# Fitting a Nanobody to a Helical Surface of a DUF2281 Protein

The surface that this nanobody covers on the DUF2281 domain-containing protein from Desulfobulbus is mostly helical. Leucine, phenylalanine and alanine form a hydrophobic patch, bordered by acidic residues, glutamines and a lysine.

Target sequence: MTSTAKPATIINYDILEDLALFLEQYDQLTHEIQQAQVQLDSSPALDPGSPGYEKREEWRTWLHIQIQSKQKAREKLVTALRDQHIQIENLPE

Starting nanobody: QVQLVESGGALVQPGGSLRLSCAASGFLVFLHVLSWYRQAPGKEREWVAAINMATDAISYEDSVKGRFTISRDDARNTVYLQMNSLKPEDTAVYYCARSRRPTETEPDYWGQGTQVTVSS

Predicted starting complex, target first:
Amino acid sequence: MTSTAKPATIINYDILEDLALFLEQYDQLTHEIQQAQVQLDSSPALDPGSPGYEKREEWRTWLHIQIQSKQKAREKLVTALRDQHIQIENLPE
Amino acid sequence: QVQLVESGGALVQPGGSLRLSCAASGFLVFLHVLSWYRQAPGKEREWVAAINMATDAISYEDSVKGRFTISRDDARNTVYLQMNSLKPEDTAVYYCARSRRPTETEPDYWGQGTQVTVSS
Repeated sequence: MTSTAKPATIINYDILEDLALFLEQYDQLTHEIQQAQVQLDSSPALDPGSPGYEKREEWRTWLHIQIQSKQKAREKLVTALRDQHIQIENLPE
Repeated sequence: QVQLVESGGALVQPGGSLRLSCAASGFLVFLHVLSWYRQAPGKEREWVAAINMATDAISYEDSVKGRFTISRDDARNTVYLQMNSLKPEDTAVYYCARSRRPTETEPDYWGQGTQVTVSS
């Protein structure tokens, strides 16, 4: 009466190229976030009044803005994909 | 099936304005580059403007900067070209085109074009 055969997973070939492009863009943003974080970690905050304090704080502020902007862009890609009723699990952070 | 459908072309007087639309379907629009090209009679097709739909980066050919504005409506999968201060030299068939990446040397899909005529 019942079949125990496991049905095949069907994947639409037409979407695969667009998903590859999504991952490429996602991974590029991830790489850029990681690079900015490395630069931030190698440029620690200085005490106020120290020589170079203002330039260091300007640089650190710029890096924080870059990280936040790229994180938002990456989340926008995921949201846009979800709006197309596509969700990819296990995306790297 | 990838489709790009342009509309909004018309006859206008110099100094006038038009808004062109490019309705896109059959692909994940937010991942691609959409561009406007134009071709005047007897001339080669030339690039006008582009938007990277993934990053919102926008660029314009020098002769249209400040007069043309590209924009998007994601709910309608549509890109617009607002053309202001139109000149007779803007007369052309305007095409919407798709590229997978900004580094692609040529678009892989084209619309049918819409005629813009600027004449006194």

Structures and outcomes here are model predictions, and experiments might show different effects. Numbering is sequential along each chain and follows no antibody scheme. Each trial mutates the working design, the best so far, and is compared with it.

## The CDR1 contacts

Trial 1 makes L28S. Binder L28 rests against target I15, D18, Q84 and I86, and its backbone hydrogen-bonds to D18. Predicted recognition of the target is poorer than in the working design. The variant cannot be placed reliably, but serine is probably too small and polar to replace leucine's packing.

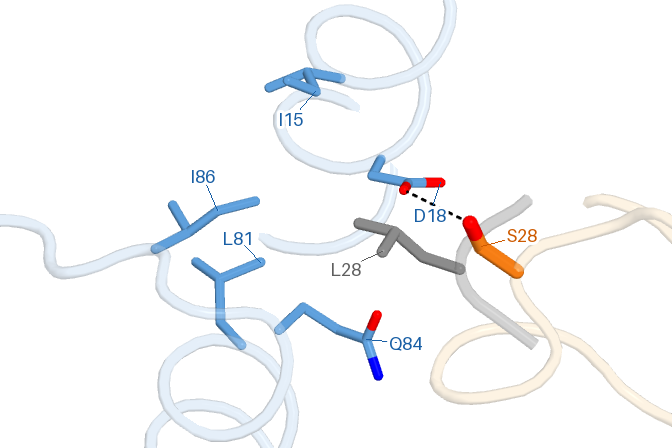
L28S, with the old side chain gray, the new one orange, and target I15, D18, Q84 and I86 blue. Each close-up shows one of several predicted models, with close polar atoms joined by dashes; the text goes by what most predictions agree on, which may be fewer bonds.

Trial 2, L28G, removes the same side chain altogether. Modelled affinity is compromised. No dependable binding geometry emerges; glycine presumably gives up the packing and may also loosen the loop.

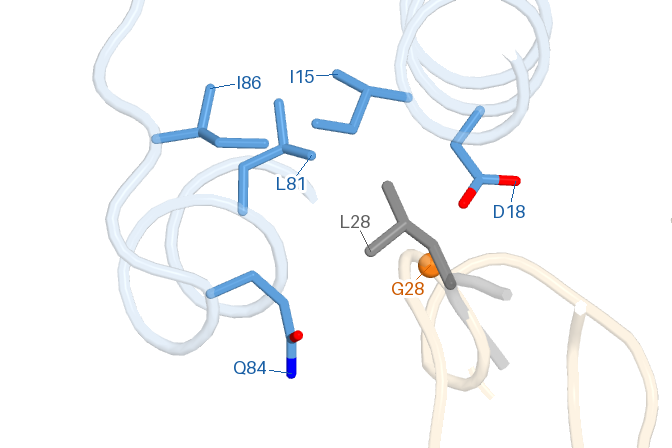
L28G beside target I15, D18, Q84 and I86.

Trial 3 makes F30I, replacing a binder ring that lies on target L77, A80 and L81. The mutation is predicted to hurt binding. Its contacts are uncertain, but isoleucine may cover this patch less well than a broad, flat ring.

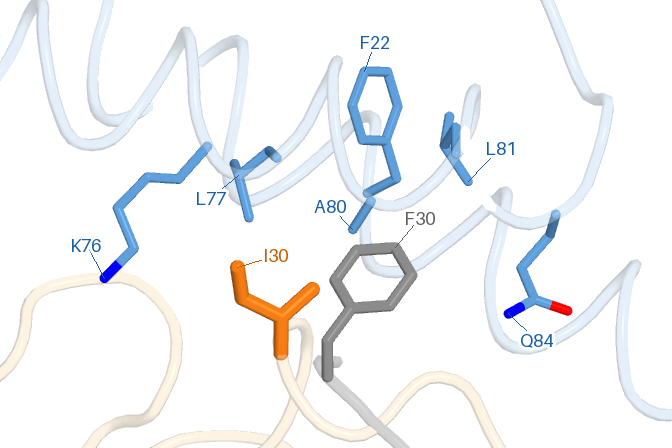
F30I beside target L77, A80 and L81.

Trial 4 makes H32N. Binder H32 hydrogen-bonds to target D18 and leans on L21. In this variant, computed recognition is poorer. The model settles on no clear arrangement; asparagine can donate a hydrogen bond but probably offers too little reach or packing surface.

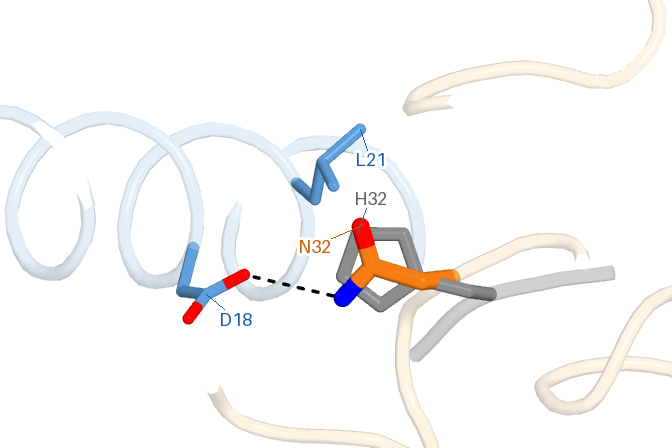
H32N beside target D18 and L21.

Trial 5, H32Y, replaces the same histidine. Predicted affinity is improved, and the variant becomes the working design. Tyrosine keeps both contacts, and its larger ring may suit them better.

The surroundings also shift. Binder R98 gains a salt bridge to target E17, while binder D108 comes close to that same negative charge. Binder L28 loses target I15, and binder R101 loses target L21. The benefit may therefore partly reflect how the loops settle.

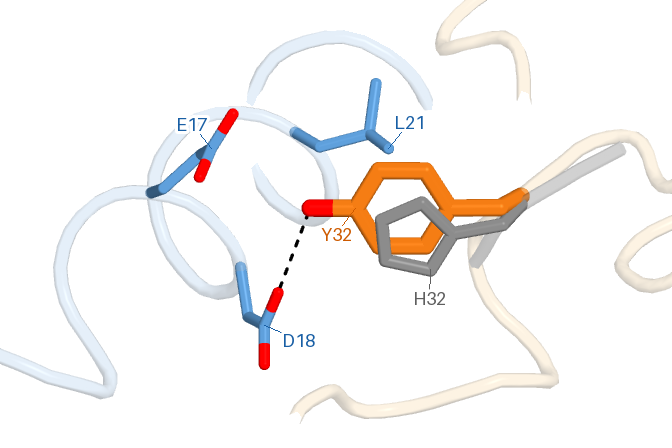
H32Y beside target E17, D18 and L21.

Trial 6 makes L31R. Binder L31 nestles against target D18, L21 and F22, with a backbone hydrogen bond to Q25. The mutation is expected to hurt binding severely. The variant has no trustworthy placement, but a long, charged side chain plausibly fits badly in this largely hydrophobic site.

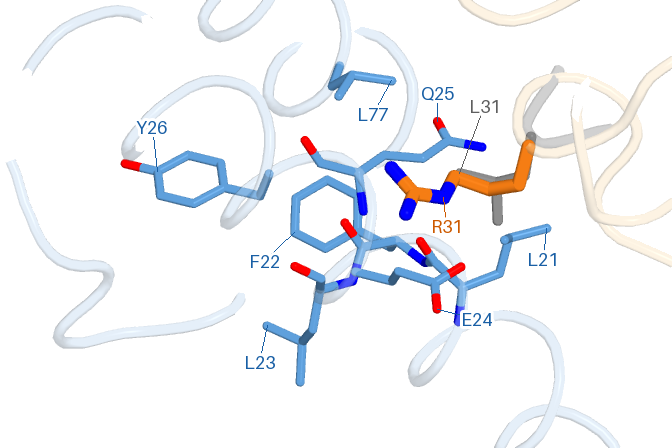
L31R laid onto the earlier design's pose, beside target L21, F22 and Q25.

Trial 7, L31I, exchanges that leucine for its isomer. Predicted recognition is about equal to that of the working design, which keeps leucine. Isoleucine retains target L21, F22 and the Q25 bond, but not D18. Binder L28 gains packing with target I15 and I86, and binder F30 with target F22, while binder R98 and D108 both leave target E17. These changes may roughly cancel.

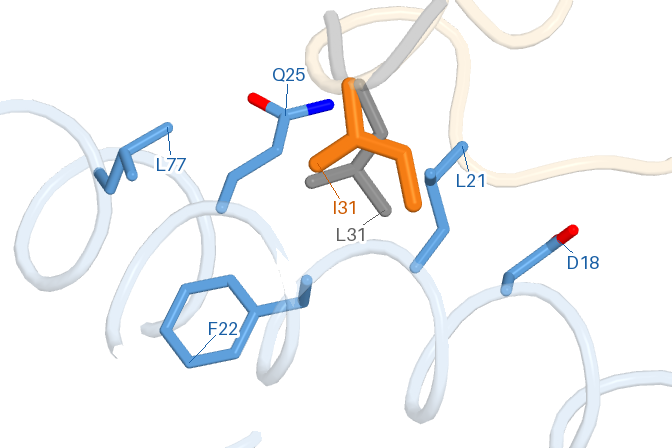
L31I beside target D18, L21, F22 and Q25.

## CDR3 near target E17

Trial 8 makes D108H. Binder D108 sits near target E17, acid beside acid. Modelled affinity is improved, and the mutation is carried forward with H32Y. Histidine makes no persistent target contact, so the likely benefit is relief of charge repulsion. A mutation need not add a contact to be useful.

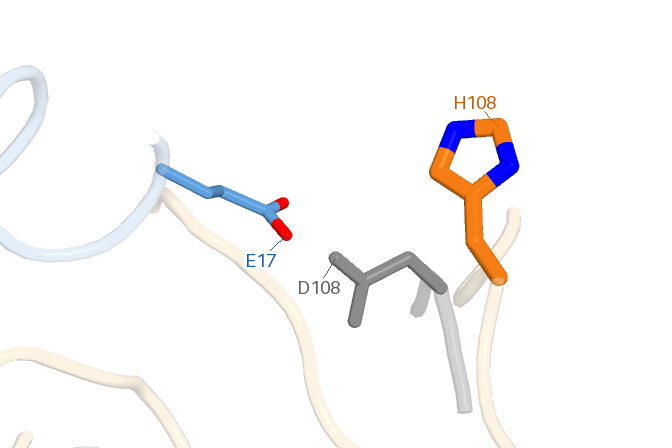
D108H beside target E17.

## The hydrophobic patch and neighbouring CDR2

Trial 9 makes F30R. In the working design, binder F30 covers target A80 and L81. The mutation is predicted to hurt binding greatly. Arginine keeps A80 and forms a salt bridge and packing contact with target D83, but loses L81. An ion pair at the edge apparently cannot repay the lost hydrophobic packing.

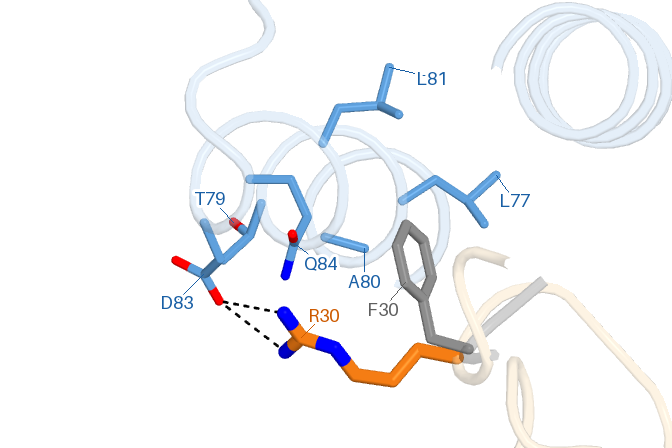
F30R beside target A80, L81 and D83.

Trial 10, L31F, returns to the binder leucine that meets target D18, L21 and F22. Computed recognition is far poorer. The contacts cannot be assigned with confidence. Since isoleucine is tolerated, the ring is probably too bulky or the wrong shape, despite being hydrophobic.

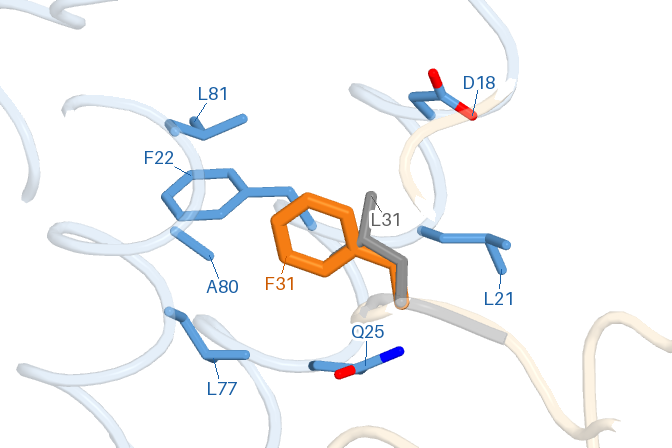
L31F beside target D18, L21, F22 and Q25.

Trial 11 makes Y32H/A57E. Binder Y32 bonds to target D18 and touches L21, whereas A57 in CDR2 has no lasting target contact. Predicted affinity is badly compromised. Histidine keeps the bond without the L21 packing, and glutamate finds no steady partner. Binder R98 and R100 lose their salt bridges to target E17, and binder P102 replaces R100 against L21. Trial 5 suggests that losing tyrosine contributes, but the share due to A57E is unknown.

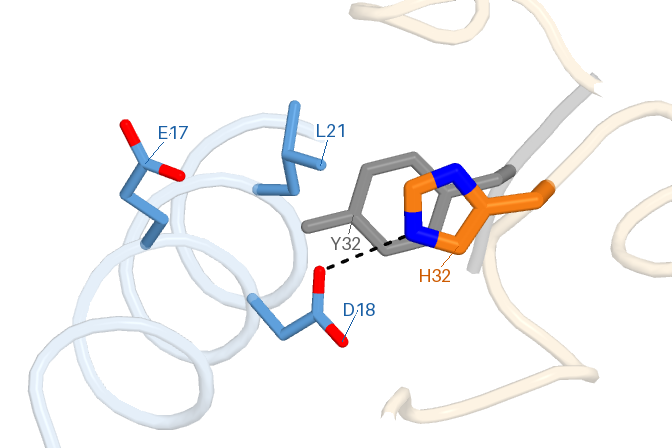
Y32H beside target E17, D18 and L21.

Trial 12 makes A54V in CDR2, where the binder's alanine only grazes target Q25. In the model, this appears to hurt binding. Valine does pack against Q25, so the contacts alone do not explain the loss. A branched, nonpolar group may be a poor neighbour for the glutamine amide.

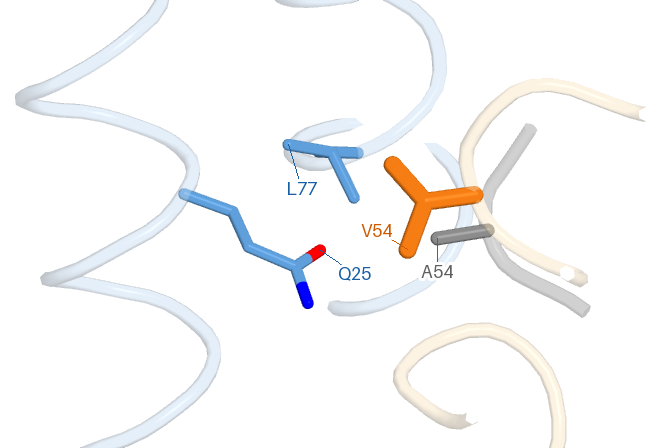
A54V beside target Q25 and L77.

Trial 13 makes L31V/Y109L. Binder L31 contacts target D18, L21, F22 and Q25, while Y109 in CDR3 just brushes target E17. Predicted recognition is poorer than in the working design. Valine preserves the leucine's contacts, and L109 has no stable partner. Binder F30 gains target F22 and L77, but binder R98 loses its salt bridge to E17. That loss may matter, although trial 7 tolerates it, and neither mutation can be blamed alone.

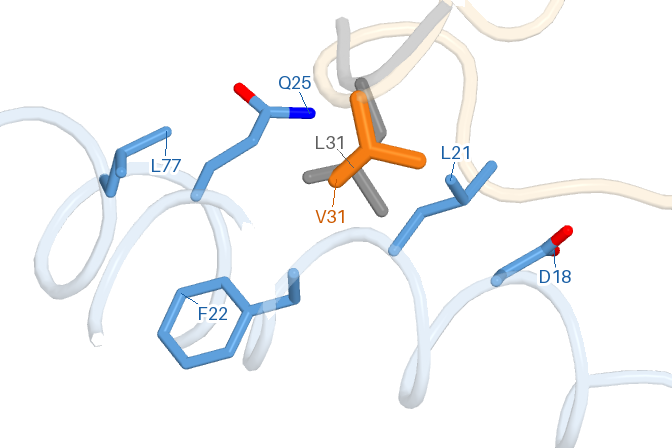
L31V beside target D18, L21, F22 and Q25.

Trial 14, Y32T, replaces the binder tyrosine that engages target D18 and L21. Computed affinity is severely compromised. No reliable complex results. Threonine keeps a hydroxyl group, but probably lacks the length and flat surface to serve both partners.

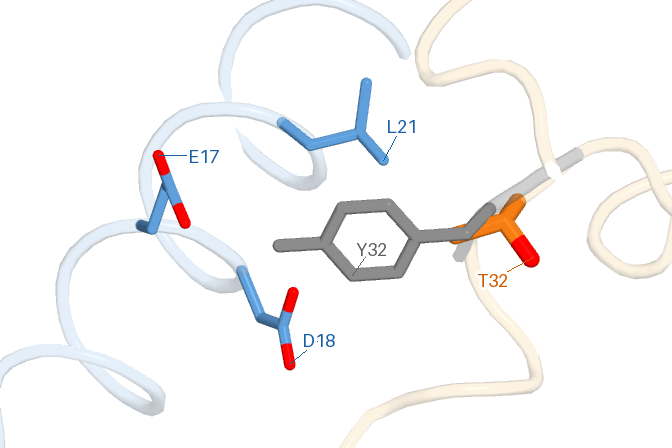
Y32T beside target E17, D18 and L21.

Trial 15 makes L28H. Binder L28 now lies against target D18 and Q84 and retains its backbone bond to D18. The mutation is expected to hurt binding sharply. The geometry is unresolved, but taken with serine and glycine, the result suggests that this position needs nonpolar bulk.

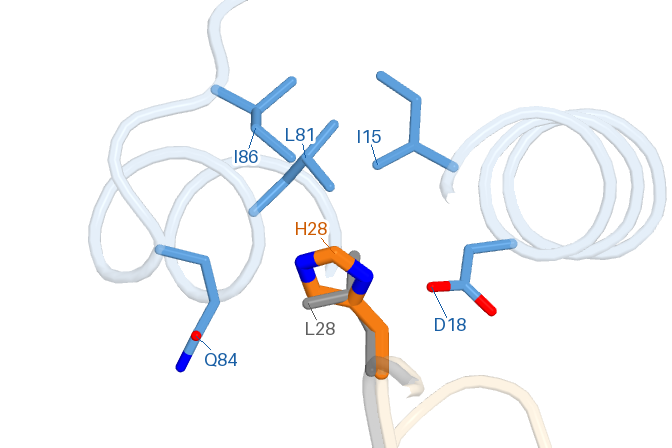
L28H laid onto the earlier design's pose, beside target I15, D18, Q84 and I86.

Trial 16 makes V33I/A54S. Binder V33 in CDR1 has no regular target contact, and A54 lightly touches target Q25. Predicted recognition is improved, and both mutations join the working design. Serine hydrogen-bonds to Q25, while I33 still lacks a steady target partner. A small polar group plausibly suits the amide better than valine does, but I33 could also help by shaping the loop, and no variant separates the two.

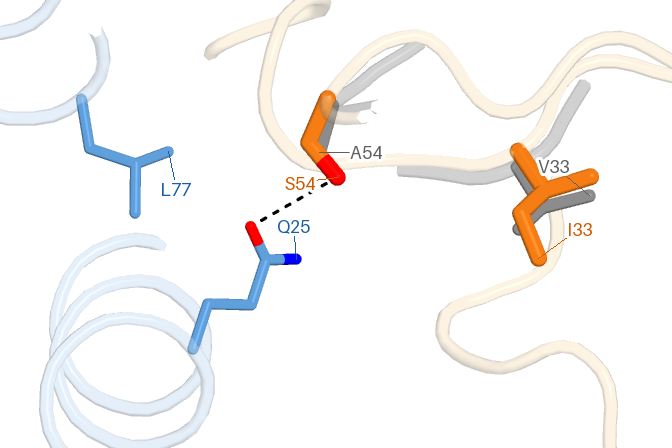
V33I/A54S with target Q25 and L77.

Trial 17 makes L31R in this updated design, where the binder leucine still meets target D18, L21, F22 and Q25. Modelled affinity is heavily compromised. As in trial 6, no convincing placement emerges, suggesting that the intervening mutations leave the site just as unsuited to arginine.

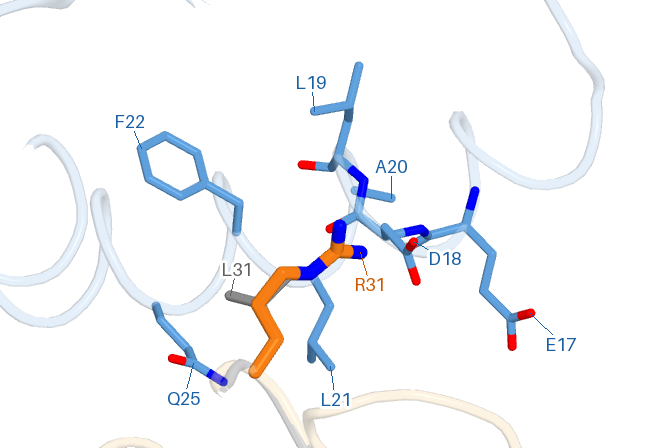
L31R laid onto the earlier design's pose, beside target D18, L21, F22 and Q25.

## CDR3 near target E24

Trial 18 makes R101D. Binder R101 lies against target E24 and forms a salt bridge with it. The charge reversal is predicted to hurt binding. Aspartate holds no steady contact, and although binder R100 now pairs with E24, that apparently does not make up the loss.

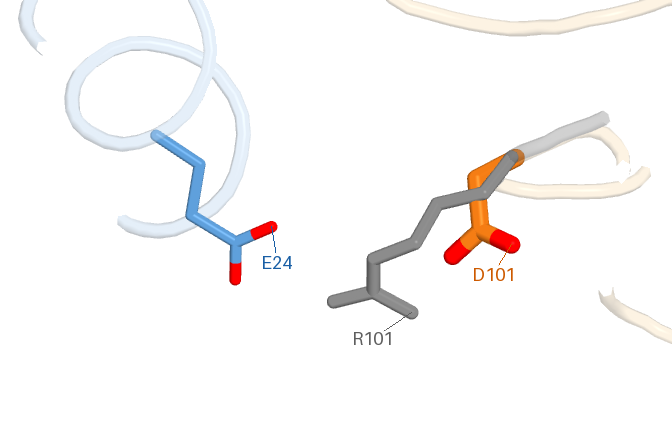
R101D beside target E24.

## The interface as a whole

The best design is that of trial 16, which carries H32Y/V33I/A54S/D108H. Its predicted binding ranks far above that of the starting nanobody, with moderate confidence in the modelled interface.

Final sequence: QVQLVESGGALVQPGGSLRLSCAASGFLVFLYILSWYRQAPGKEREWVAAINMSTDAISYEDSVKGRFTISRDDARNTVYLQMNSLKPEDTAVYYCARSRRPTETEPHYWGQGTQVTVSS

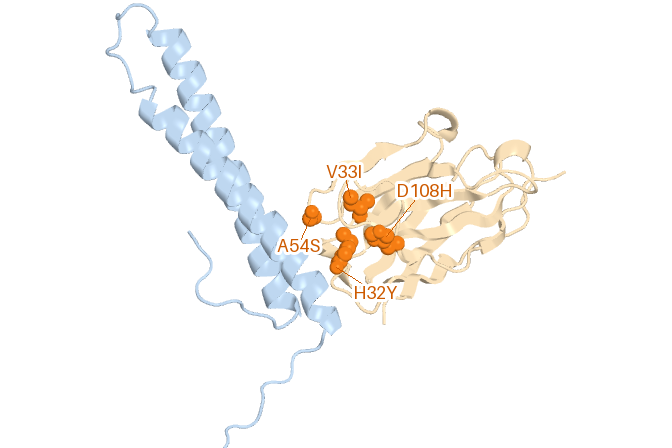
The final complex, with the target pale blue, the binder pale orange, and the side chains of H32Y/V33I/A54S/D108H as orange spheres.

The predictions favor a binder whose CDR1 carries the central packing. They prefer leucine at position 28, against target D18 and Q84, and phenylalanine at 30, over target A80 and L81. Position 31 takes leucine or isoleucine against target L21 and F22, and tyrosine at 32 combines a hydrogen bond to target D18 with packing on L21.

Around this core, they favor polar and charge complementarity. Serine at binder position 54, tested only alongside I33, bonds to target Q25. Binder R98 and R100 pair with target E17, and binder R101 with target E24. Binder D56 pairs with target K76, although no trial tests its importance.

The predictions disfavor arginine at binder position 30 or 31, losing the ring at 30 or 32, phenylalanine at 31, small or polar residues at 28, and valine at 54. They also argue against acidic side chains at 101 and 108, where CDR3 faces the target's glutamates.